The starting design was a nanobody (VHH) that sat against a helix and the neighbouring loops and strand of UPF0102 protein CAGGBEG34_180034, from Burkholderiaceae. All structures and binding changes described here were computed, with nothing measured in the lab.

Target sequence: MMICNTHVKGASFETRALHYLQARALKCVARNVRFRCGEIDLVMRDASSVLVFVEVRARAGSHYGGALASIDQAKRARIQRAAHAYLSGWRGPLPACRFDTVTFDGAQVVWLRNAFSADTV

Starting nanobody: EVQLVESGGGVVQPGRSLRLSCAASGFIFRTYIMHWVRQAPGKGLEWIGNILALNLKKYNPSLKSLVTISRDDSTNTLYLQMNSLRAEDTAIYYCARIENGGREFAYWGKGTLVTVSS

Backbone model:
Amino acid sequence: MMICNTHVKGASFETRALHYLQARALKCVARNVRFRCGEIDLVMRDASSVLVFVEVRARAGSHYGGALASIDQAKRARIQRAAHAYLSGWRGPLPACRFDTVTFDGAQVVWLRNAFSADTV
Amino acid sequence: EVQLVESGGGVVQPGRSLRLSCAASGFIFRTYIMHWVRQAPGKGLEWIGNILALNLKKYNPSLKSLVTISRDDSTNTLYLQMNSLRAEDTAIYYCARIENGGREFAYWGKGTLVTVSS
């Protein structure tokens, strides 16, 4: 299990997202959770004890394909498979869960709650 | 006490669709991983798939294109949608609750028989 702390001098986007969410009352459960099938950048828990799987994004393209575009289906599937793997090892009753994104777009930070669902068509 | 009751089985023609239900009681349904399993005549148990509380699903690769598992946590009901049924899909279908992280306990229904014949 990875411990939630800062490892890098200067802030990576992941570390910045972690601090952003902590300032908004989320608690870190794990970061950089990796499986062969996919990975999860941050696992957080909100004030209602909901487990929050967070994908951290940075705007890397032109405005036409920019950071506001939804996560493509293949990337969502990898995140969903990683969440399934993570929860399959969960001891005790499964918590309520959701998927969020934190996107860095220039000077803006955009936190989308429930950015995608496991039951997307 | 934990109860799982499957329903919706019967005789269907090849190529048709069928939806099975599993009514759950005696436990907090939304907090458990639920499974569908089937057993064809004279064969061993075949795992169909599972579904977690987040509607995260995993399927037997050989059945992935033919089945859909869903759940309704407000009615404590698990569903199995089967499409393009074939004679080899004739089986008793069971829903199961397997303890998270446990390996020695499972709860199973009595099953519902699906017969695919022309």

Residues are numbered sequentially along each chain, not by an antibody scheme, and belong to the nanobody unless marked as the target's.

CDR2 supplied most of the contact. N50 hydrogen-bonded to target H84, while L52, L56 and K58 packed around that same histidine. L54 lay on the target's strand at C97 and F99, and N55 reached target D119. T31 in CDR1 and N100 in CDR3 held the target's G92–L94 loop.

## Variant 1: N55H/K57S/N100L

N55 hydrogen-bonded to target D119, K57 grazed target H84, and N100 hydrogen-bonded to the backbone of target G92 while resting on target L94. The variant ranked lower than the starting design, which remained the incumbent, or best design so far. It could not be placed confidently on the target. Leucine cannot form a side-chain hydrogen bond, a plausible cost, though any of the three mutations could have been responsible.

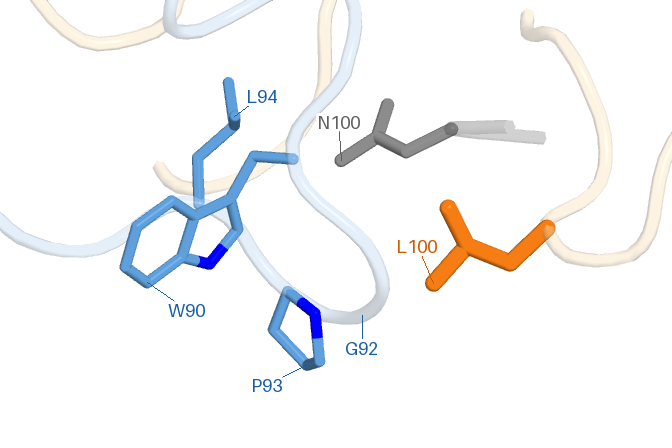
N100L laid onto the earlier pose, with the old side chain gray, the new one orange, and target W90, G92, P93 and L94 blue. Each close-up shows one of several predicted models, with close polar atoms joined by dashes; the text goes by what most predictions agree on, which may be fewer bonds.

## Variant 2: T31N/G102T

T31 lay against target P93 and shared a backbone hydrogen bond with target L94, whereas G102 in CDR3 had no lasting contact. Predicted binding was essentially unchanged, and the incumbent stayed. N31 kept both interactions, probably because a bond between backbones does not require threonine's side chain.

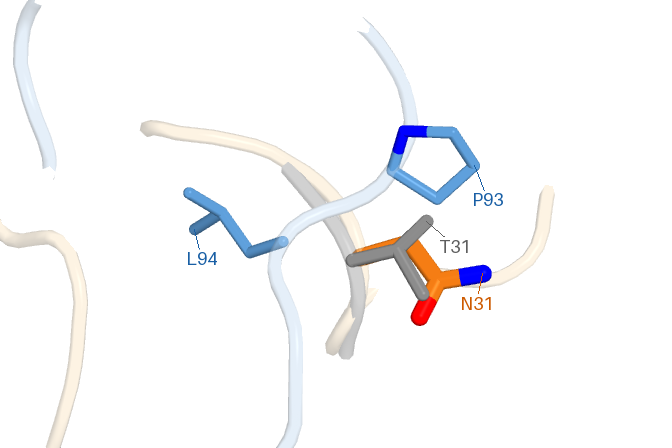
T31N beside target P93 and L94.

## Variant 3: L56Q/N100V

L56 nestled among target Q80, A83, H84, F99 and A118, and N100 held the target's loop at G92 and L94. The modelled interface deteriorated, leaving no reliable pose. Glutamine may have been too polar for that largely hydrophobic patch, and valine lacks asparagine's hydrogen-bonding amide, but the two effects could not be separated.

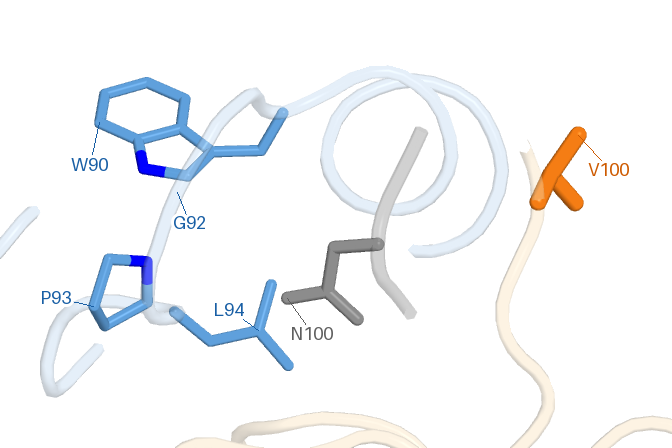
N100V laid onto the earlier pose, near target W90, G92, P93 and L94.

## Variant 4: Y32L/N50Y

Y32 in CDR1 only brushed target L94, while N50 hydrogen-bonded to target H84. This pair was predicted to bind worse, and its placement was uncertain. A bulky tyrosine may not have fitted where the small amide met the helix, although losing the ring at position 32 could also have mattered.

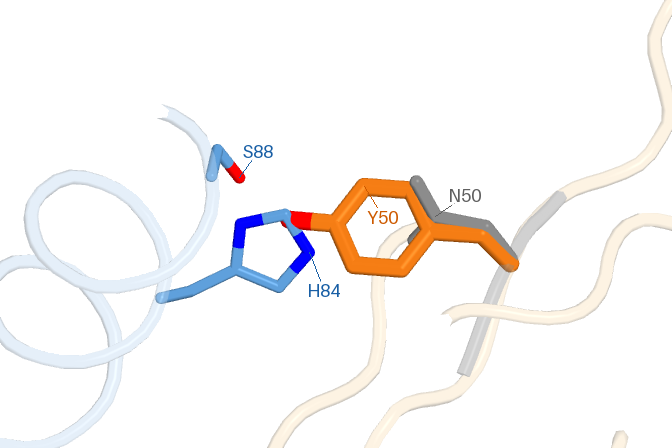
N50Y superimposed on the earlier pose, with target H84 and S88.

## Variant 5: T31G/K58A

T31 contacted target P93 and L94, and K58 leaned on target H84. Predicted binding was weaker, with no dependable pose to inspect. Glycine removes the side chain and frees the backbone, which might have loosened CDR1, but its effect was not isolated.

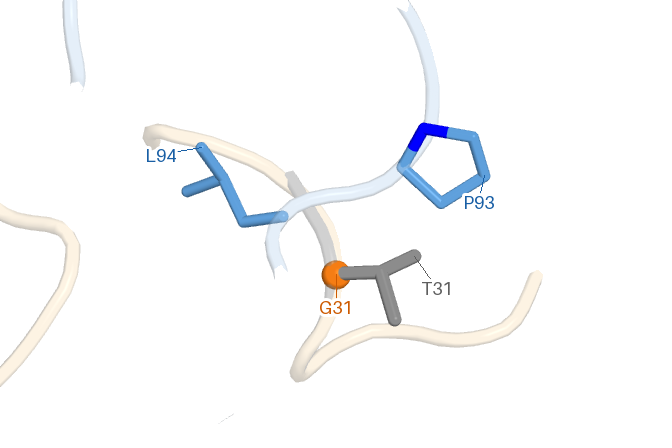
T31G laid onto the earlier pose, beside target P93 and L94.

## Variant 6: T31N/G102T/E104K

T31 sat on the target's P93–L94 segment, and neither G102 nor E104 in CDR3 touched the target steadily. The variant ranked higher and became the incumbent, carrying all three mutations forward. N31 preserved the loop contacts, while T102 and K104 made no steady ones.

Only E104K distinguished this design from variant 2, so the charge reversal accounted for the gain in this background. The contacts did not explain why.

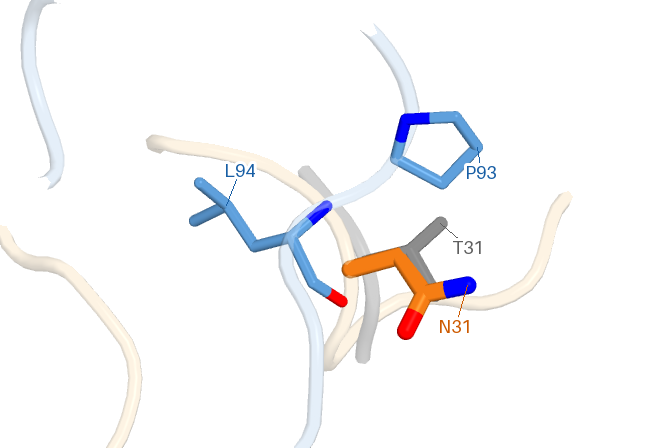
T31N with target P93 and L94.

## Variant 7: N55V/I98E

In the new incumbent, N55 only skimmed target A118 and D119, and I98 in CDR3 had no consistent target partner. The modelled interface improved greatly, and both mutations were kept.

V55 packed against target S117 and A118, and E98 lightly touched target S88. Elsewhere, I33 gained contact with target L94, while L54 left target C97 and F99. Closer packing at position 55 or a polar group near the target's serine could have helped, but neither mutation was tested alone.

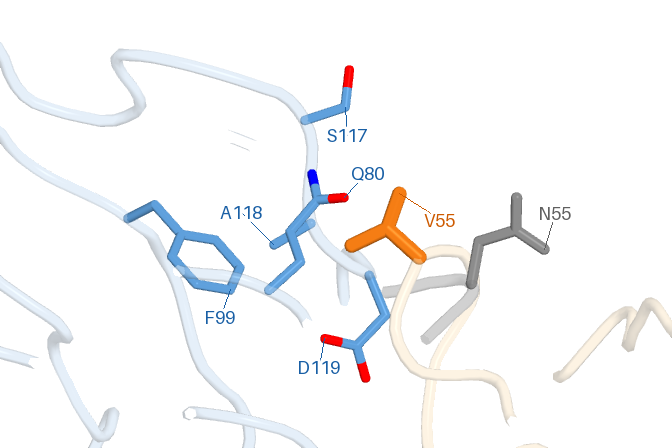
N55V among target Q80, F99, S117, A118 and D119.

## Variant 8: L52E/K58S

L52 covered H84 and L87 on the target's helix, and K58 also met target H84. The variant was predicted to bind far worse and had no trustworthy pose. A likely cause was placing a carboxylate against a hydrophobic surface, where shedding its water is costly, though K58S may have contributed.

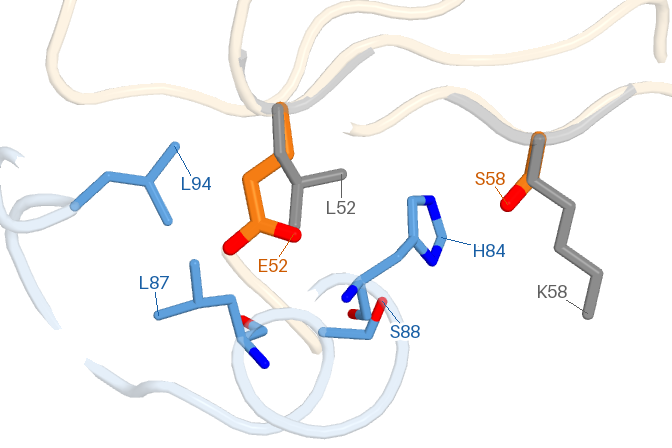
L52E and K58S laid onto the earlier pose, with target H84, L87, S88 and L94.

## Variant 9: I28P/K58A

I28 in CDR1 made no steady contact, and K58 rested on target H84. The ranking hardly moved, so neither mutation was adopted. A58 still reached the histidine, suggesting that lysine's length and charge were dispensable. N31 also gained a hydrogen bond to the backbone of target L94, and L52 gained packing on that residue, without a net benefit.

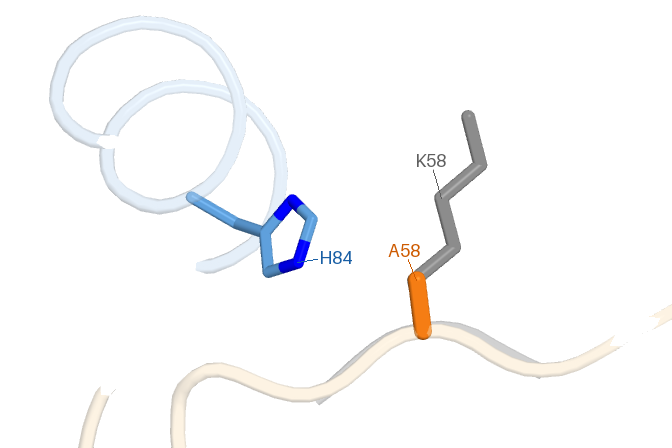
K58A next to target H84.

## Variant 10: V55Q/K58A

V55 lay against target S117 and A118, and K58 against target H84. Predicted binding was stronger, making this the incumbent. Q55 packed on target D119, A58 kept its histidine contact, and L54 settled onto target C97, R98 and F99.

Since the pair containing K58A in variant 9 had changed little, V55Q was the likelier contributor. Its longer, polar side chain may have suited the aspartate while letting L54 return to the strand.

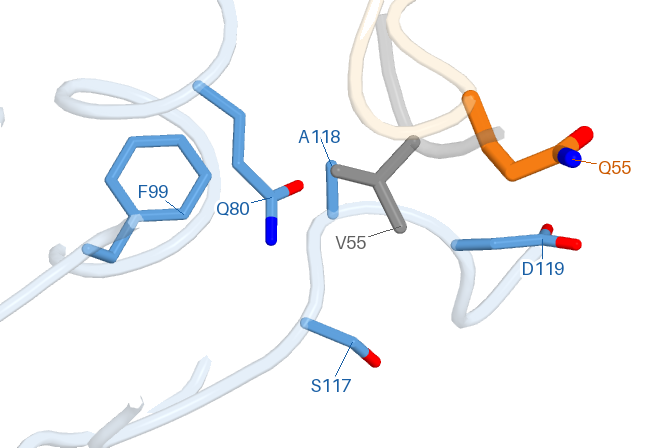
V55Q among target Q80, F99, S117, A118 and D119.

## Variant 11: Q55V/L56Y/G101E

Q55 touched target D119, L56 sat among target Q80, A83, H84 and A118, and G101 in CDR3 grazed target S88 through R91. The variant ranked far lower, and no convincing pose emerged. Valine had been accommodated at position 55 before, so crowding by Y56 or E101 seemed a plausible cost beyond losing the glutamine.

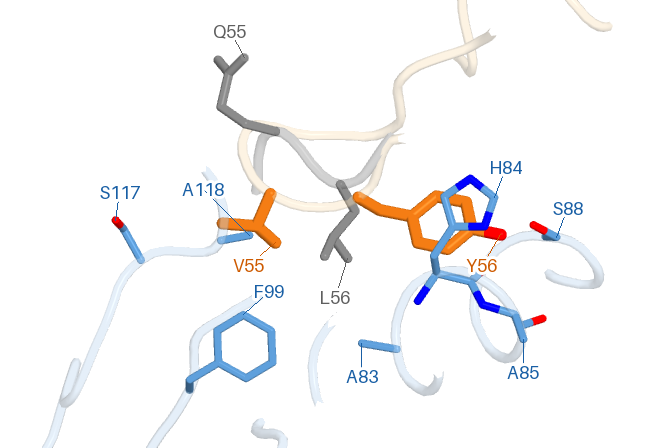
L56Y and Q55V overlaid on the earlier pose, with target A83, H84, A85, S88, F99, S117 and A118.

## Variant 12: L52I/L56V

L52 contacted target H84 and L87, and L56 contacted target Q80, A83, H84 and A118. Predicted binding held about level, and the incumbent was retained.

I52 kept its partners and added target L94, while V56 packed on target A83, H84 and F99. L54 lost its packing on target C97 through F99, but Q55 gained contact with target F99 and hydrogen bonds with target Q80 and the backbone of target F116. CDR2 apparently accommodated other aliphatic residues by trading contacts.

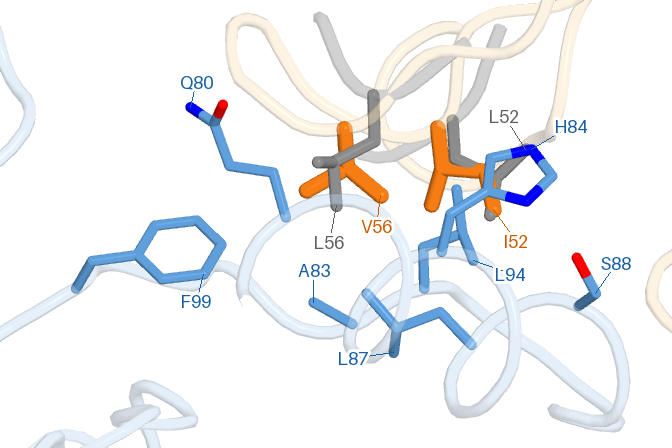
L56V and L52I with target Q80, A83, H84, L87, S88, L94 and F99.

## Variant 13: A58K/E98I

A58 touched target H84 and E98 just reached target S88 before both reverted to their starting residues. The modelled interface deteriorated sharply. K58 still packed on the histidine, and I98 had no steady contact.

Lysine and alanine at position 58 had looked similar in variant 9, which pointed to the loss of E98 and agreed with variant 7. Its faint contact did not explain so large an effect, and an influence on CDR3 shape was only a possibility.

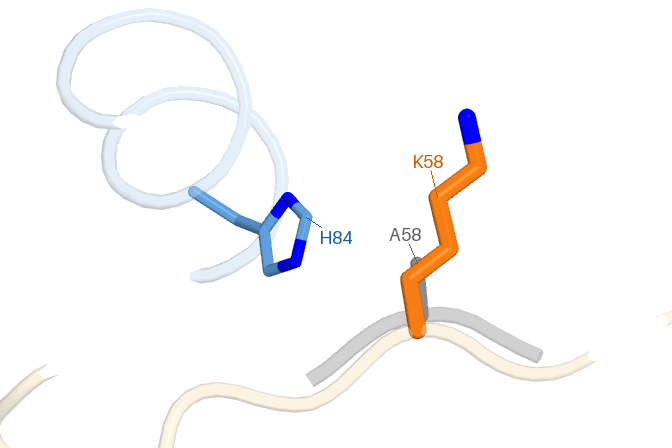
A58K beside target H84.

## Variant 14: N31G/A53P

N31 packed on target P93 and shared a backbone hydrogen bond with target L94, while A53 in CDR2 brushed target L87, L94, P95 and C97. The design was predicted to bind worse.

G31 kept the hydrogen bond but lost the proline contact. P53 met target L94 as I33 lost it, and N100 gained packing on target G92. Together with variant 5, this suggested that position 31 benefited from a side chain, though glycine was never tried alone.

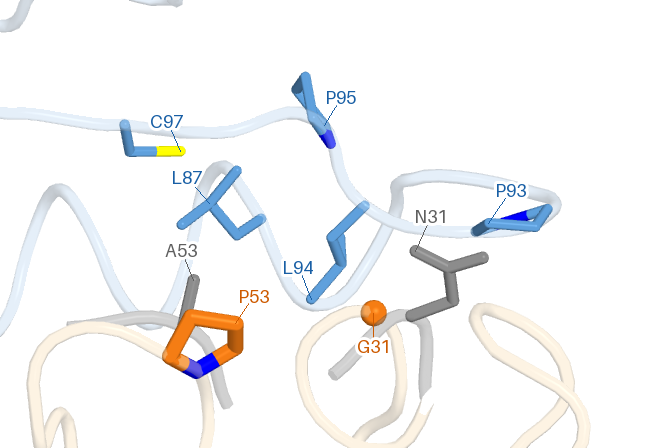
N31G and A53P with target L87, P93, L94, P95 and C97.

## Variant 15: I33V/L52V/N100D

I33 rested on target L94, L52 on target H84 and L87, and N100 hydrogen-bonded to the backbone of target G92. Predicted binding was much weaker.

Both valines kept those partners, but D100 merely grazed target W90 and G92, and L54 lost target R98 and F99. Unlike asparagine, a charged aspartate side chain cannot donate a hydrogen bond, which may explain the missing link to the loop. Shortening two hydrophobic residues could have added to the cost.

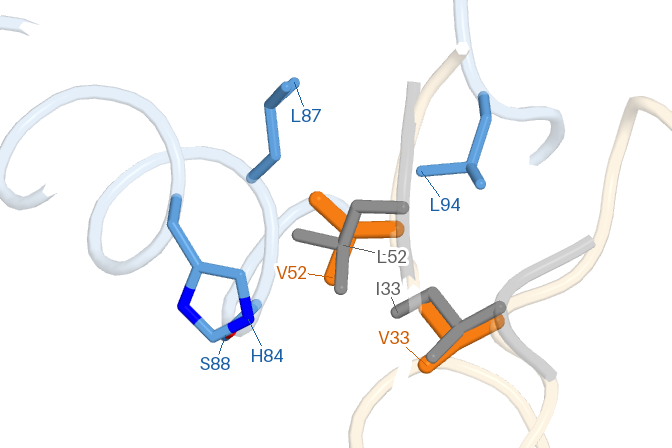
L52V and I33V near target H84, L87, S88 and L94.

## Variant 16: N50Q/G101D

N50 hydrogen-bonded to target H84, and G101 lay lightly along target S88 through R91. The variant ranked far below the incumbent, with its pose unresolved. Glutamine's extra carbon may have misplaced the amide, or aspartate may have brought unwelcome bulk and charge to the end of the target's helix, as glutamate might have in variant 11.

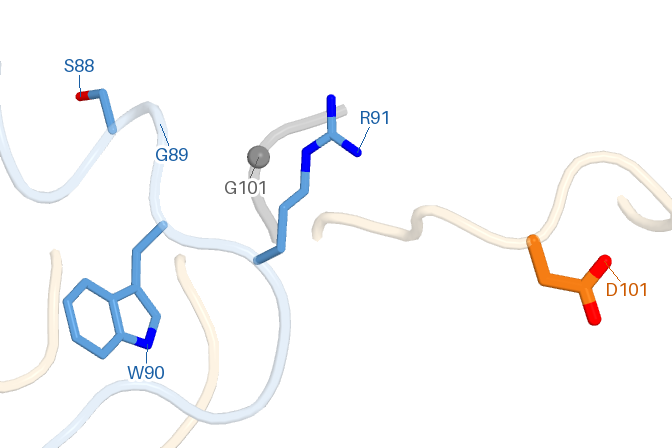
G101D laid onto the earlier pose, with target S88, G89, W90 and R91.

## The best design and what the predictions favored

Variant 10 was the best overall, carrying T31N/N55Q/K58A/I98E/G102T/E104K. It ranked far higher than the start, and its interface was predicted with confidence.

Final nanobody: EVQLVESGGGVVQPGRSLRLSCAASGFIFRNYIMHWVRQAPGKGLEWIGNILALQLKAYNPSLKSLVTISRDDSTNTLYLQMNSLRAEDTAIYYCAREENGTRKFAYWGKGTLVTVSS

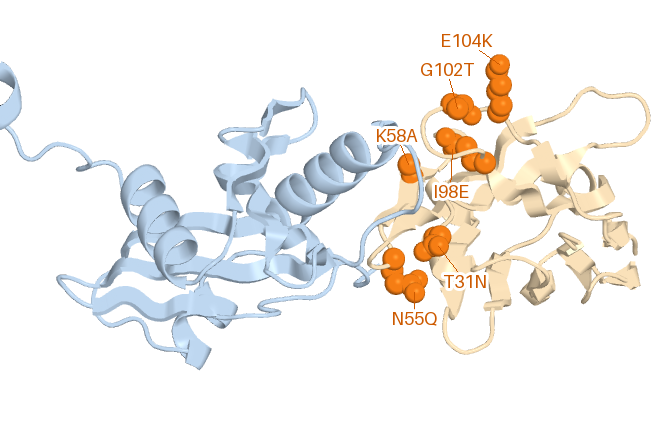
The whole final complex, with the target pale blue, the binder pale orange, and side chains that differ from the start as orange spheres.

The predictions favored an aliphatic CDR2 surface, with L52 and L56 on the helix around target H84 and L54 on target F53, C97, R98 and F99. Isoleucine at 52 and valine at 56 were tolerated together. N50 supplied a hydrogen bond to the histidine, and alanine sufficed at 58. At target D119, Q55 provided packing and K57 a salt bridge.

Along the target's G92–L94 loop, they favored threonine or asparagine at binder position 31, hydrophobic packing from I33, and the amide of N100. K104 and probably E98 also helped, despite little or no direct contact.

The choices to avoid, all inferred from combined mutations, were charge at 52, a polar or large aromatic residue at 56, longer side chains at 50, glycine at 31, acidic residues at 101, and replacement of N100 or E98.